# Replacements in a minibinder against periplasmic mercury ion-binding protein

The target was the periplasmic mercury ion-binding protein from Pseudomonadota.

Target sequence: MARLPIFLALAFLVSPHAASAAERTVTLTVDNMYCEACPYMVKKAIEHVSGVSKVTVSFKDKTAVVVFDDAKAGVKDLTSAATNAGFPSALKS

Starting binder sequence: SLSRAEKAQRLMRAVHRAEQDEAARDSMIRLHERVLRRKNPGRPPKVPAGASRRERFKALLEQAIDQGLFQDLADDLQ

A model of the two together, with the target as the first chain:
């Protein structure tokens, strides 16, 4: 009676326990947002990093909140993307 | 020669200037149109009918940024 059918094991195989799907959220400081278009430019620069799924930029707070797959990208990839788009960026401590 | 980050900061300052000054805006419109035409041969950039120069600038900027053309814009600024 304690034997689980092989079908349960197969269901787990087709539902990957997505070790590669580890979503992480970080907040970055973002400097040099002086222009009306700057938040849009920051958002798009970070979104082009592979593994990024959502970017929320706050012009008031000078921050970007980034949701990403940390198997595909690291924090340095995110800060470098913003910095290379003209917006010096760092992980907020 | 300027680094990637320095070229991008120059672009950001030029965008800011274009938001405030009509002559700078015209220059940035021409820059964005040139880059977009080069990257999209045979397909003119999309601008709303009757758009002001300010609206044209924003539309062209957003199209170029949506296509990831940050460095293309920054390189052509010189």
């Amino acid at each position: 009676m304690a034997r689980l059918p092989i079908f349960l094991a197969l269901a787990f195989l087709v539902s990957p326990h997505a070790a590669s799907a580890a979503e992480r959220t970080v907040t970055l400081t973002v400097d040099n947002m002086y222009c009306e278009a700057c938040p849009y430019m920051v958002k798009k620069a970070i979104e082009h990093v592979s593994g990024v799924s959502k970017v929320t930029v706050s012009f008031k707070d000078k921050t970007a909140v980034v949701v990403f797959d940390d198997a595909k990208a690291g924090v340095k990839d995110l800060t470098s993307a913003a910095t290379n788009a003209g917006f010096p960026s760092a992980l907020k401590s | 020669s300027l680094s990637r980050a320095e070229k991008a900061q120059r672009l950001m300052r030029a965008v800011h200037r274009a938001e405030q000054d009509e002559a700078a805006r015209d220059s940035m419109i021409r820059l964005h149109e040139r880059v977009l035409r080069r990257k999209n041969p045979g397909r003119p950039p999309k601008v709303p009918a009757g758009a002001s120069r300010r609206e044209r600038f924003k539309a062209l900027l957003e199209q170029a940024i949506d296509q990831g053309l940050f460095q293309d814009l920054a390189d052509d600024l010189q």

All structures and binding effects here were computed, and none was checked by experiment.

## Trial 1: valine 15 to tyrosine, lysine 58 to histidine, glycine 68 to serine

In the binder's first helix, Val15 grazed target Cys35 and Ala37. Lys58 in helix 3 had no lasting contact, and loop residue Gly68 brushed target His48. The variant ranked worse than the starting sequence. Tyr15 lay against target Cys35 and Met41, while His58 and Ser68 found no steady partner. Binder Glu19 lost a hydrogen bond to the target backbone, perhaps because the bulky ring disturbed the fit nearby.

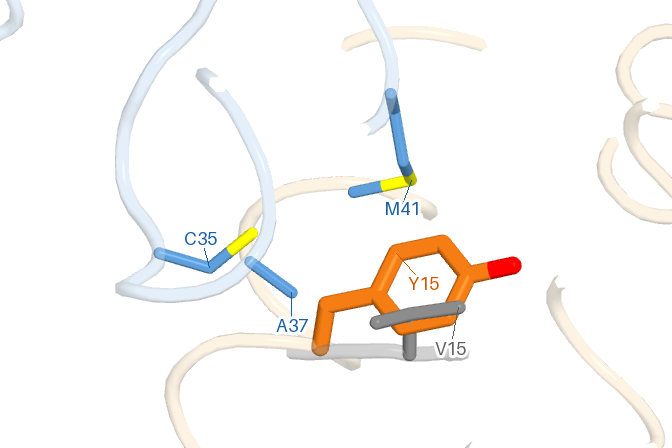
Valine 15 to tyrosine beside target Cys35, Ala37 and Met41, with the old side chain gray, the new orange and target residues blue. Each close-up shows one of several predicted models, with close polar atoms joined by dashes; the text goes by what most predictions agree on, which may be fewer bonds.

## Trial 2: alanine 8 to glycine, glutamate 19 to glutamine, aspartate 66 to glutamate

In helix 1, Ala8 touched target Ala85, and Glu19 hydrogen-bonded to the backbone of target Glu36 and Ala37. Asp66 in helix 3 made a hydrogen bond to target Tyr40 and a salt bridge to target Lys44. This combination came out far behind in the prediction. It could not be placed reliably, so no contacts explained the loss.

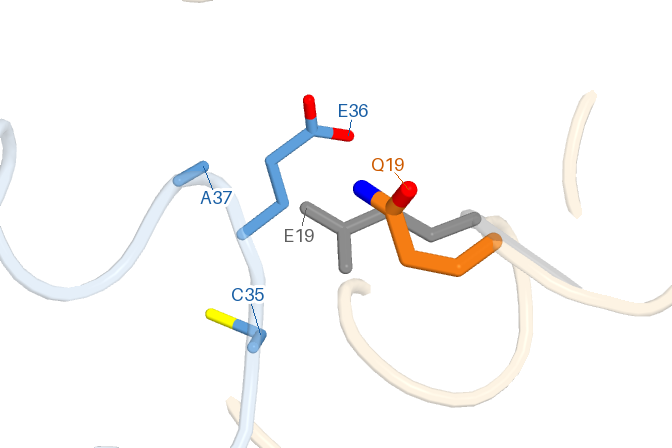
Glutamate 19 to glutamine, overlaid on the parent pose near target Cys35, Glu36 and Ala37.

## Trial 3: phenylalanine 70 to tyrosine

Phe70 in helix 4 nestled among target Met41, Lys44, Ala45 and Ala85. The replacement was computed to be favorable and entered the parent sequence. Tyrosine kept most of the packing and added hydrogen bonds to the backbone of Met41 and Ala45, the likely source of the gain.

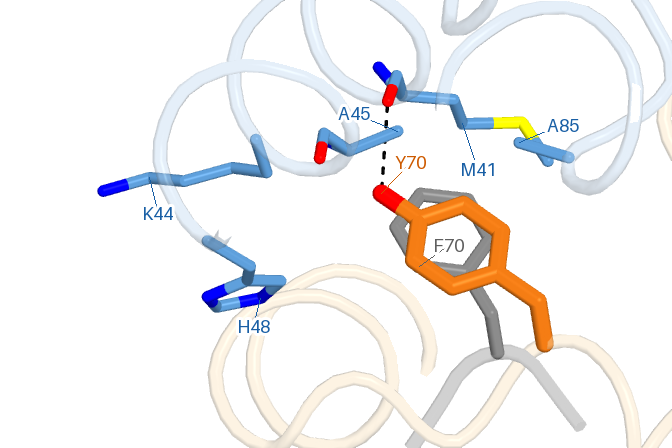
Phenylalanine 70 to tyrosine among target Met41, Lys44, Ala45, His48 and Ala85.

## Trial 4: alanine 8 to glycine, isoleucine 65 to leucine

Ala8 rested on target Ala85, and Ile65 in helix 3 on target Tyr40, Met41 and Lys44. The pair ranked better and was carried forward. Gly8 only skimmed the surface, while Leu65 kept isoleucine's partners. Binder Val15 now reached target Met41, and the backbones of binder Asp66 and Gly68 hydrogen-bonded to target His48. The helices may have settled closer, though neither replacement could be credited alone.

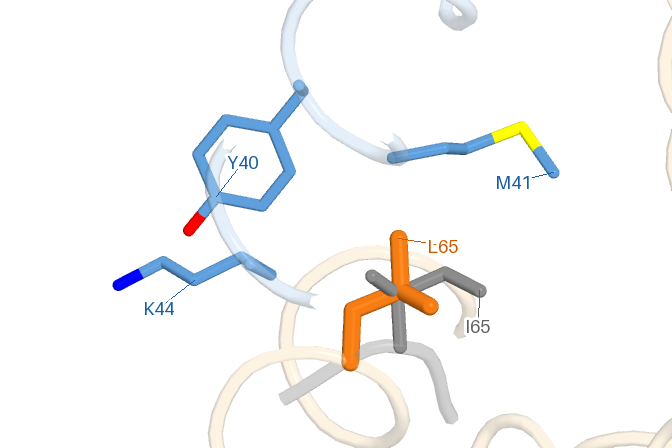
Isoleucine 65 to leucine against target Tyr40, Met41 and Lys44.

## Trial 5: glutamine 9 to leucine, valine 15 to asparagine, leucine 65 to glutamine

Gln9 in helix 1 touched target Gly86, while Val15 and Leu65 both met target Met41. The variant was expected to be a much weaker binder and had no dependable docking position. Putting polar amides against a greasy methionine was one plausible cause.

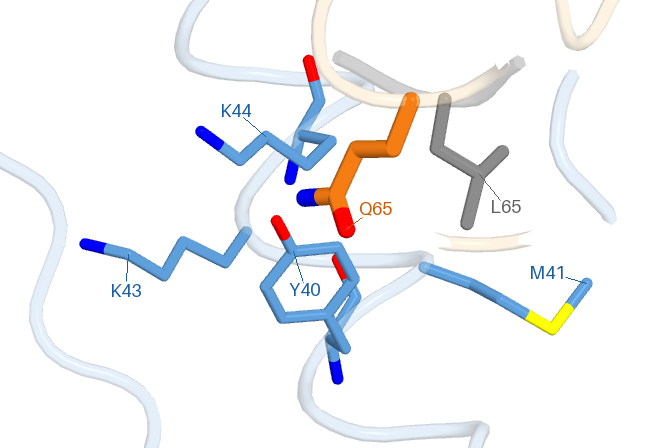
Leucine 65 to glutamine, overlaid on the parent pose near target Tyr40, Met41, Lys43 and Lys44.

## Trial 6: glutamate 19 to methionine, glycine 68 to aspartate

Glu19 held the backbone of target Glu36 and Ala37, and Gly68 bonded through its own backbone to target His48. Together, the replacements ranked far worse. Asp68 still bonded to His48, but binder Asp66 no longer did, and Met19 merely grazed Ala37. The lost hydrogen bonds probably contributed.

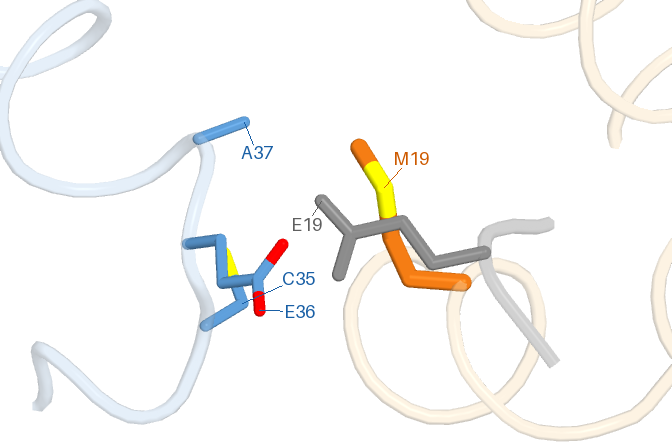
Glutamate 19 to methionine near target Cys35, Glu36 and Ala37.

## Trial 7: glycine 68 to leucine, tyrosine 70 to serine

In the parent sequence, Gly68 bonded to target His48, and Tyr70 lay on target Met41 and Ala85. The prediction put this variant far behind. Leu68 only brushed Ala85, and Ser70 made no lasting contact. Removing the ring likely uncovered a hydrophobic patch, and leucine may also have distorted the loop.

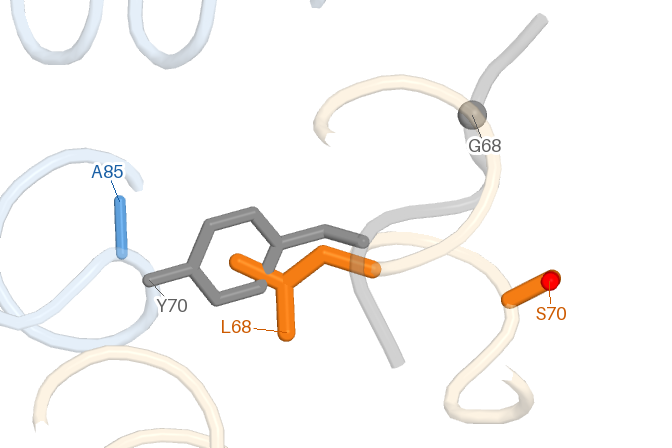
Tyrosine 70 to serine and glycine 68 to leucine near target Ala85, with the parent binder overlaid on the new pose.

## Trial 8: leucine 65 to histidine

Leu65 sat against target Tyr40, Met41 and Lys44. Histidine ranked about level and was not adopted. Its ring touched the same residues, suggesting that filling this space did not require a purely hydrophobic side chain.

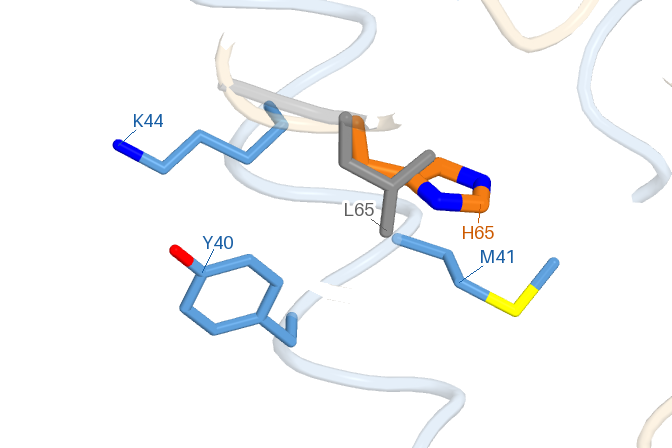
Leucine 65 to histidine against target Tyr40, Met41 and Lys44.

## Trial 9: alanine 5 to serine

Ala5, early in helix 1, skimmed target Thr83 and Asn84. The replacement was computed to be roughly neutral, and alanine stayed. Ser5 leaned on Thr83, a contact probably too peripheral to matter.

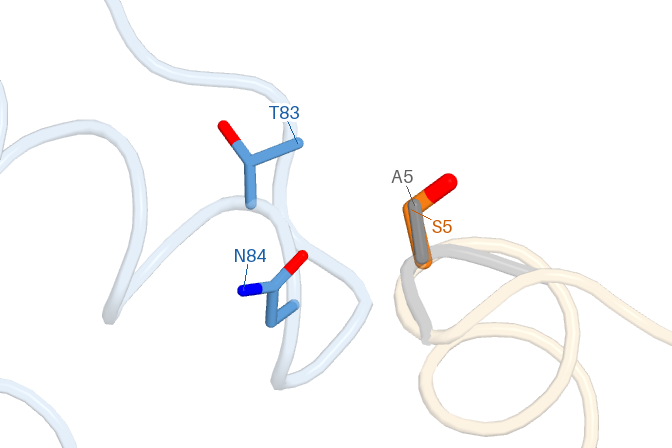
Alanine 5 to serine beside target Thr83 and Asn84.

## Trial 10: arginine 4 to tyrosine, glutamate 19 to arginine, glutamate 62 to lysine

Arg4 in helix 1 touched target Asn84, and Glu62 in helix 3 touched target Tyr40. Glu19 made its hydrogen bonds close to the like charge of target Glu36. These replacements were expected to hurt badly. Tyr4 and Lys62 kept the old partners, while Arg19 traded the backbone bonds for a salt bridge with Glu36. Pairing the charges apparently could not repay that loss.

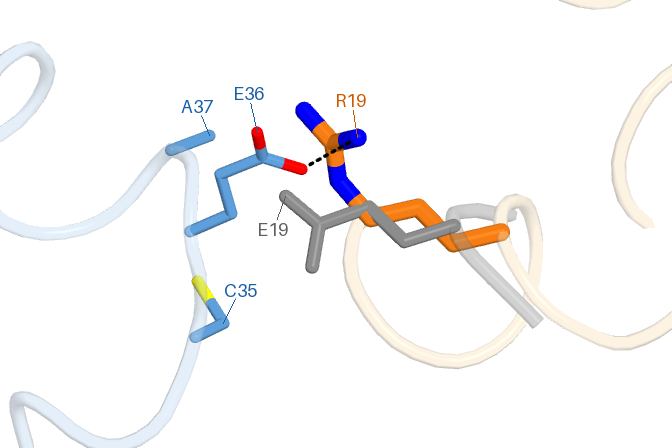
Glutamate 19 to arginine near target Cys35, Glu36 and Ala37.

## Trial 11: glutamate 19 to methionine

This time Glu19, which lay on target Cys35 and bonded to the adjoining backbone, was replaced alone. The variant ranked worse. Met19 scarcely reached target Glu36, although binder Arg54 gained a salt bridge to it. Glutamate probably capped the exposed backbone amides at the start of the target helix, which methionine cannot do. The larger drop in trial 6 suggested that Asp68 had added harm there.

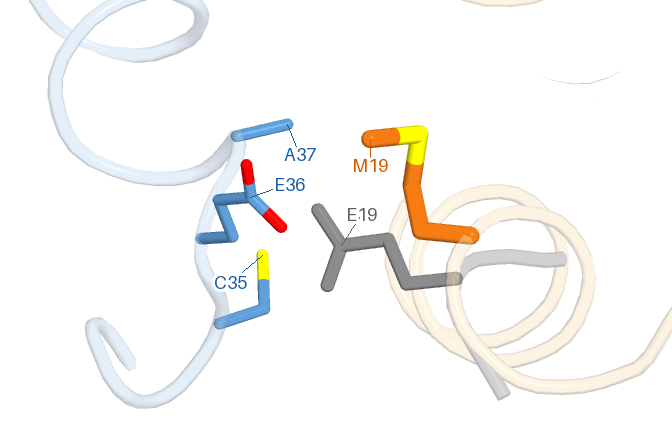
Glutamate 19 to methionine beside target Cys35, Glu36 and Ala37.

## Trial 12: glutamate 19 to serine, glutamate 62 to aspartate, glutamine 67 to glycine

Glu19 gripped the target backbone, Glu62 met target Tyr40, and Gln67 in helix 3 brushed target His48. The set was computed to be strongly unfavorable. Asp62 and Gly67 preserved the old contacts, but Ser19 had no steady partner, probably being too short. Glycine may also have loosened helix 3.

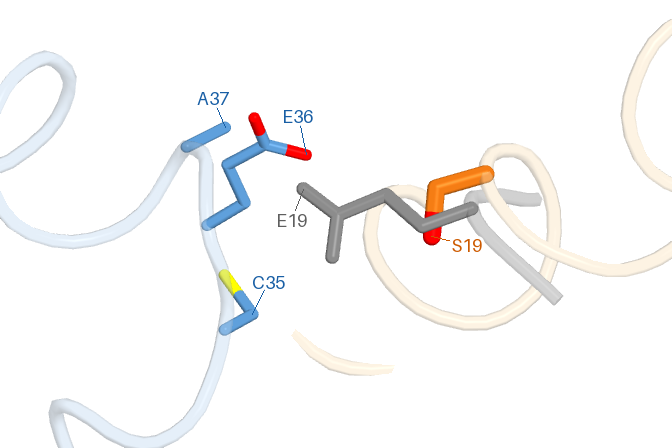
Glutamate 19 to serine near target Cys35, Glu36 and Ala37.

## Trial 13: methionine 12 to valine, leucine 31 to isoleucine, tyrosine 70 to phenylalanine

Met12 in helix 1 touched target Asn32, Tyr34, Cys38 and Phe87. Leu31 in helix 2 had no stable target contact, and Tyr70 rested on target Met41 and Ala85. The variant came out ahead in the prediction and became the parent sequence. Val12 fitted against target Tyr34, Gly86 and Phe87, Phe70 regained target Lys44 and Ala45, and Ile31 stayed off the interface. Compact valine may have suited these aromatic loops, and tyrosine's earlier hydrogen bonds had already lapsed, but the contributions could not be separated.

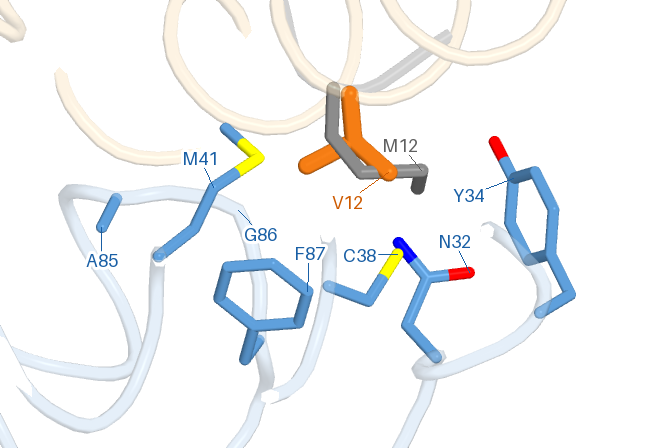
Methionine 12 to valine among target residues including Asn32, Tyr34, Cys38, Gly86 and Phe87.

## Trial 14: glutamate 62 to lysine

Glu62 lay along target Tyr40. Reversing its charge left the ranking essentially unchanged, and the parent sequence stood. Lys62 met the same ring, and binder Lys58 gained a salt bridge to target Glu36. The contact at position 62 seemed to depend on the side chain's carbon stem more than its charge.

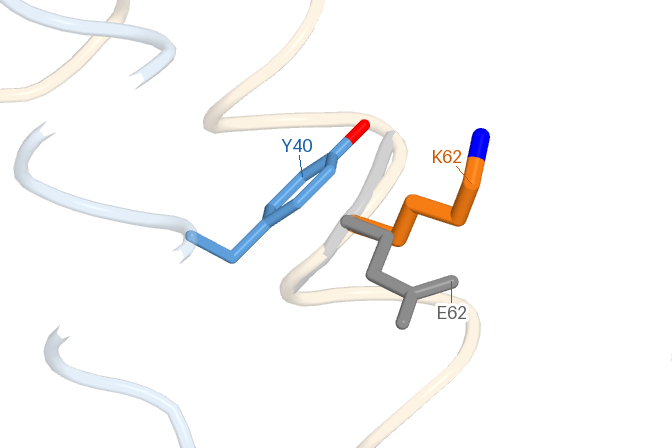
Glutamate 62 to lysine beside target Tyr40.

## Trial 15: arginine 4 to glutamate

Arg4 leaned on target Asn84. Glutamate was expected neither to help nor to hurt and was not kept. It added a hydrogen bond to Asn84, perhaps worth little in competition with water.

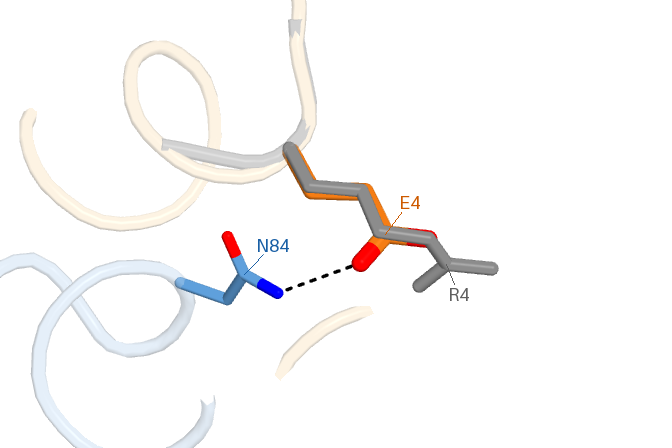
Arginine 4 to glutamate beside target Asn84.

## Trial 16: glutamine 9 to alanine, glutamate 62 to lysine, aspartate 66 to serine

Gln9 touched target Gly86, Glu62 touched target Tyr40, and Asp66 engaged target Tyr40, Lys44 and His48. The prediction was about even, leaving the parent sequence in place. Ala9 just reached Gly86, Lys62 stayed on Tyr40, and Ser66 kept the hydrogen bonds without the salt bridge to Lys44. That bridge was either dispensable or perhaps offset by a new one between binder Lys58 and target Glu36.

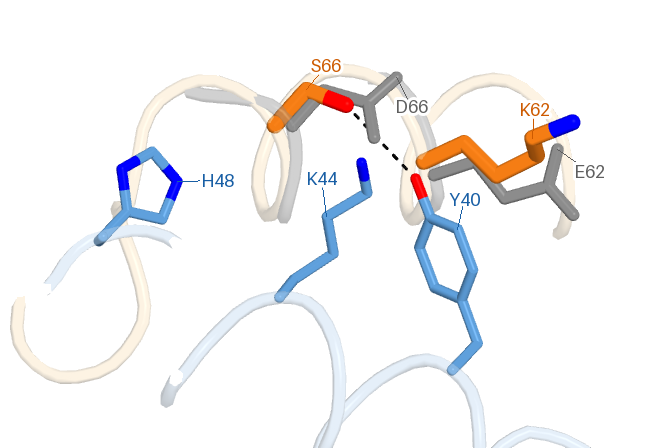
Aspartate 66 to serine and glutamate 62 to lysine near target Tyr40, Lys44 and His48.

## Trial 17: alanine 5 to serine, valine 12 to tyrosine, leucine 61 to isoleucine

Ala5 met target Thr83, Val12 lay on target Tyr34, Gly86 and Phe87, and Leu61 in helix 3 grazed target Ala37. The variant was expected to be a weaker binder. Ser5 and Tyr12 gained hydrogen bonds to target Asn84 and Asn32, respectively, and Ile61 changed little. However, neither Tyr12 nor binder His16 rested on Tyr34, so the larger ring may have disrupted packing against that loop.

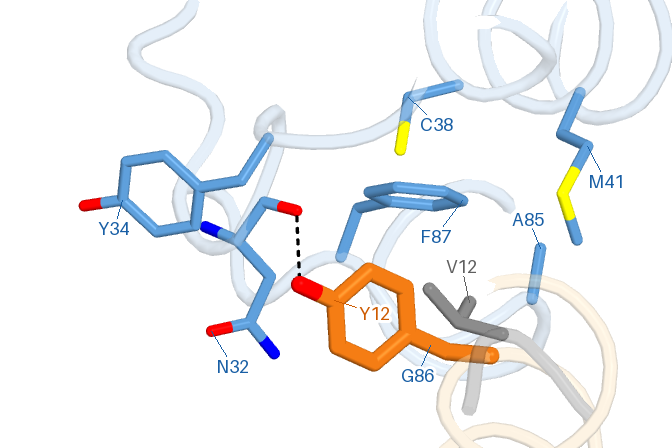
Valine 12 to tyrosine among target residues including Asn32, Tyr34, Cys38, Gly86 and Phe87.

## The final design and what the predictions favored

The best design came from trial 13 and ranked far better than the start. It carried alanine 8 to glycine, methionine 12 to valine, leucine 31 to isoleucine and isoleucine 65 to leucine, with position 70 back at phenylalanine.

Final binder sequence: SLSRAEKGQRLVRAVHRAEQDEAARDSMIRIHERVLRRKNPGRPPKVPAGASRRERFKALLEQALDQGLFQDLADDLQ

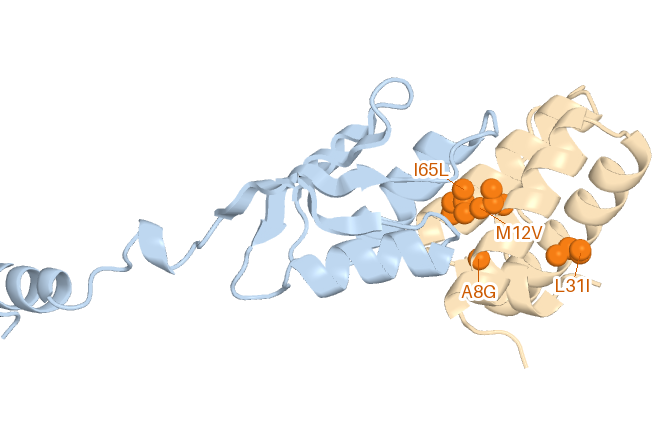
The final complex, with the target pale blue, the binder pale orange and side chains that differ from the start as orange spheres.

The predictions most consistently favored glutamate at binder position 19, bonded to the backbone of target Glu36 and Ala37 despite the nearby negative charge. Around target Met41, they favored an aromatic ring at binder position 70, leucine or histidine at 65, and valine at 15. Valine at 12, facing target Tyr34 and Phe87, and glycine at 68, beside target His48, also appeared suitable, although the evidence for positions 12, 15 and 68 came only from combined replacements. Binder positions 4 and 62 tolerated either charge, and aspartate or serine at 66 could bond to target Tyr40.

The predictions argued against replacing binder Glu19, even to gain a salt bridge. Less directly, they also disfavored stripping the ring from position 70, putting tyrosine at 12 or 15, and placing polar amides against target Met41.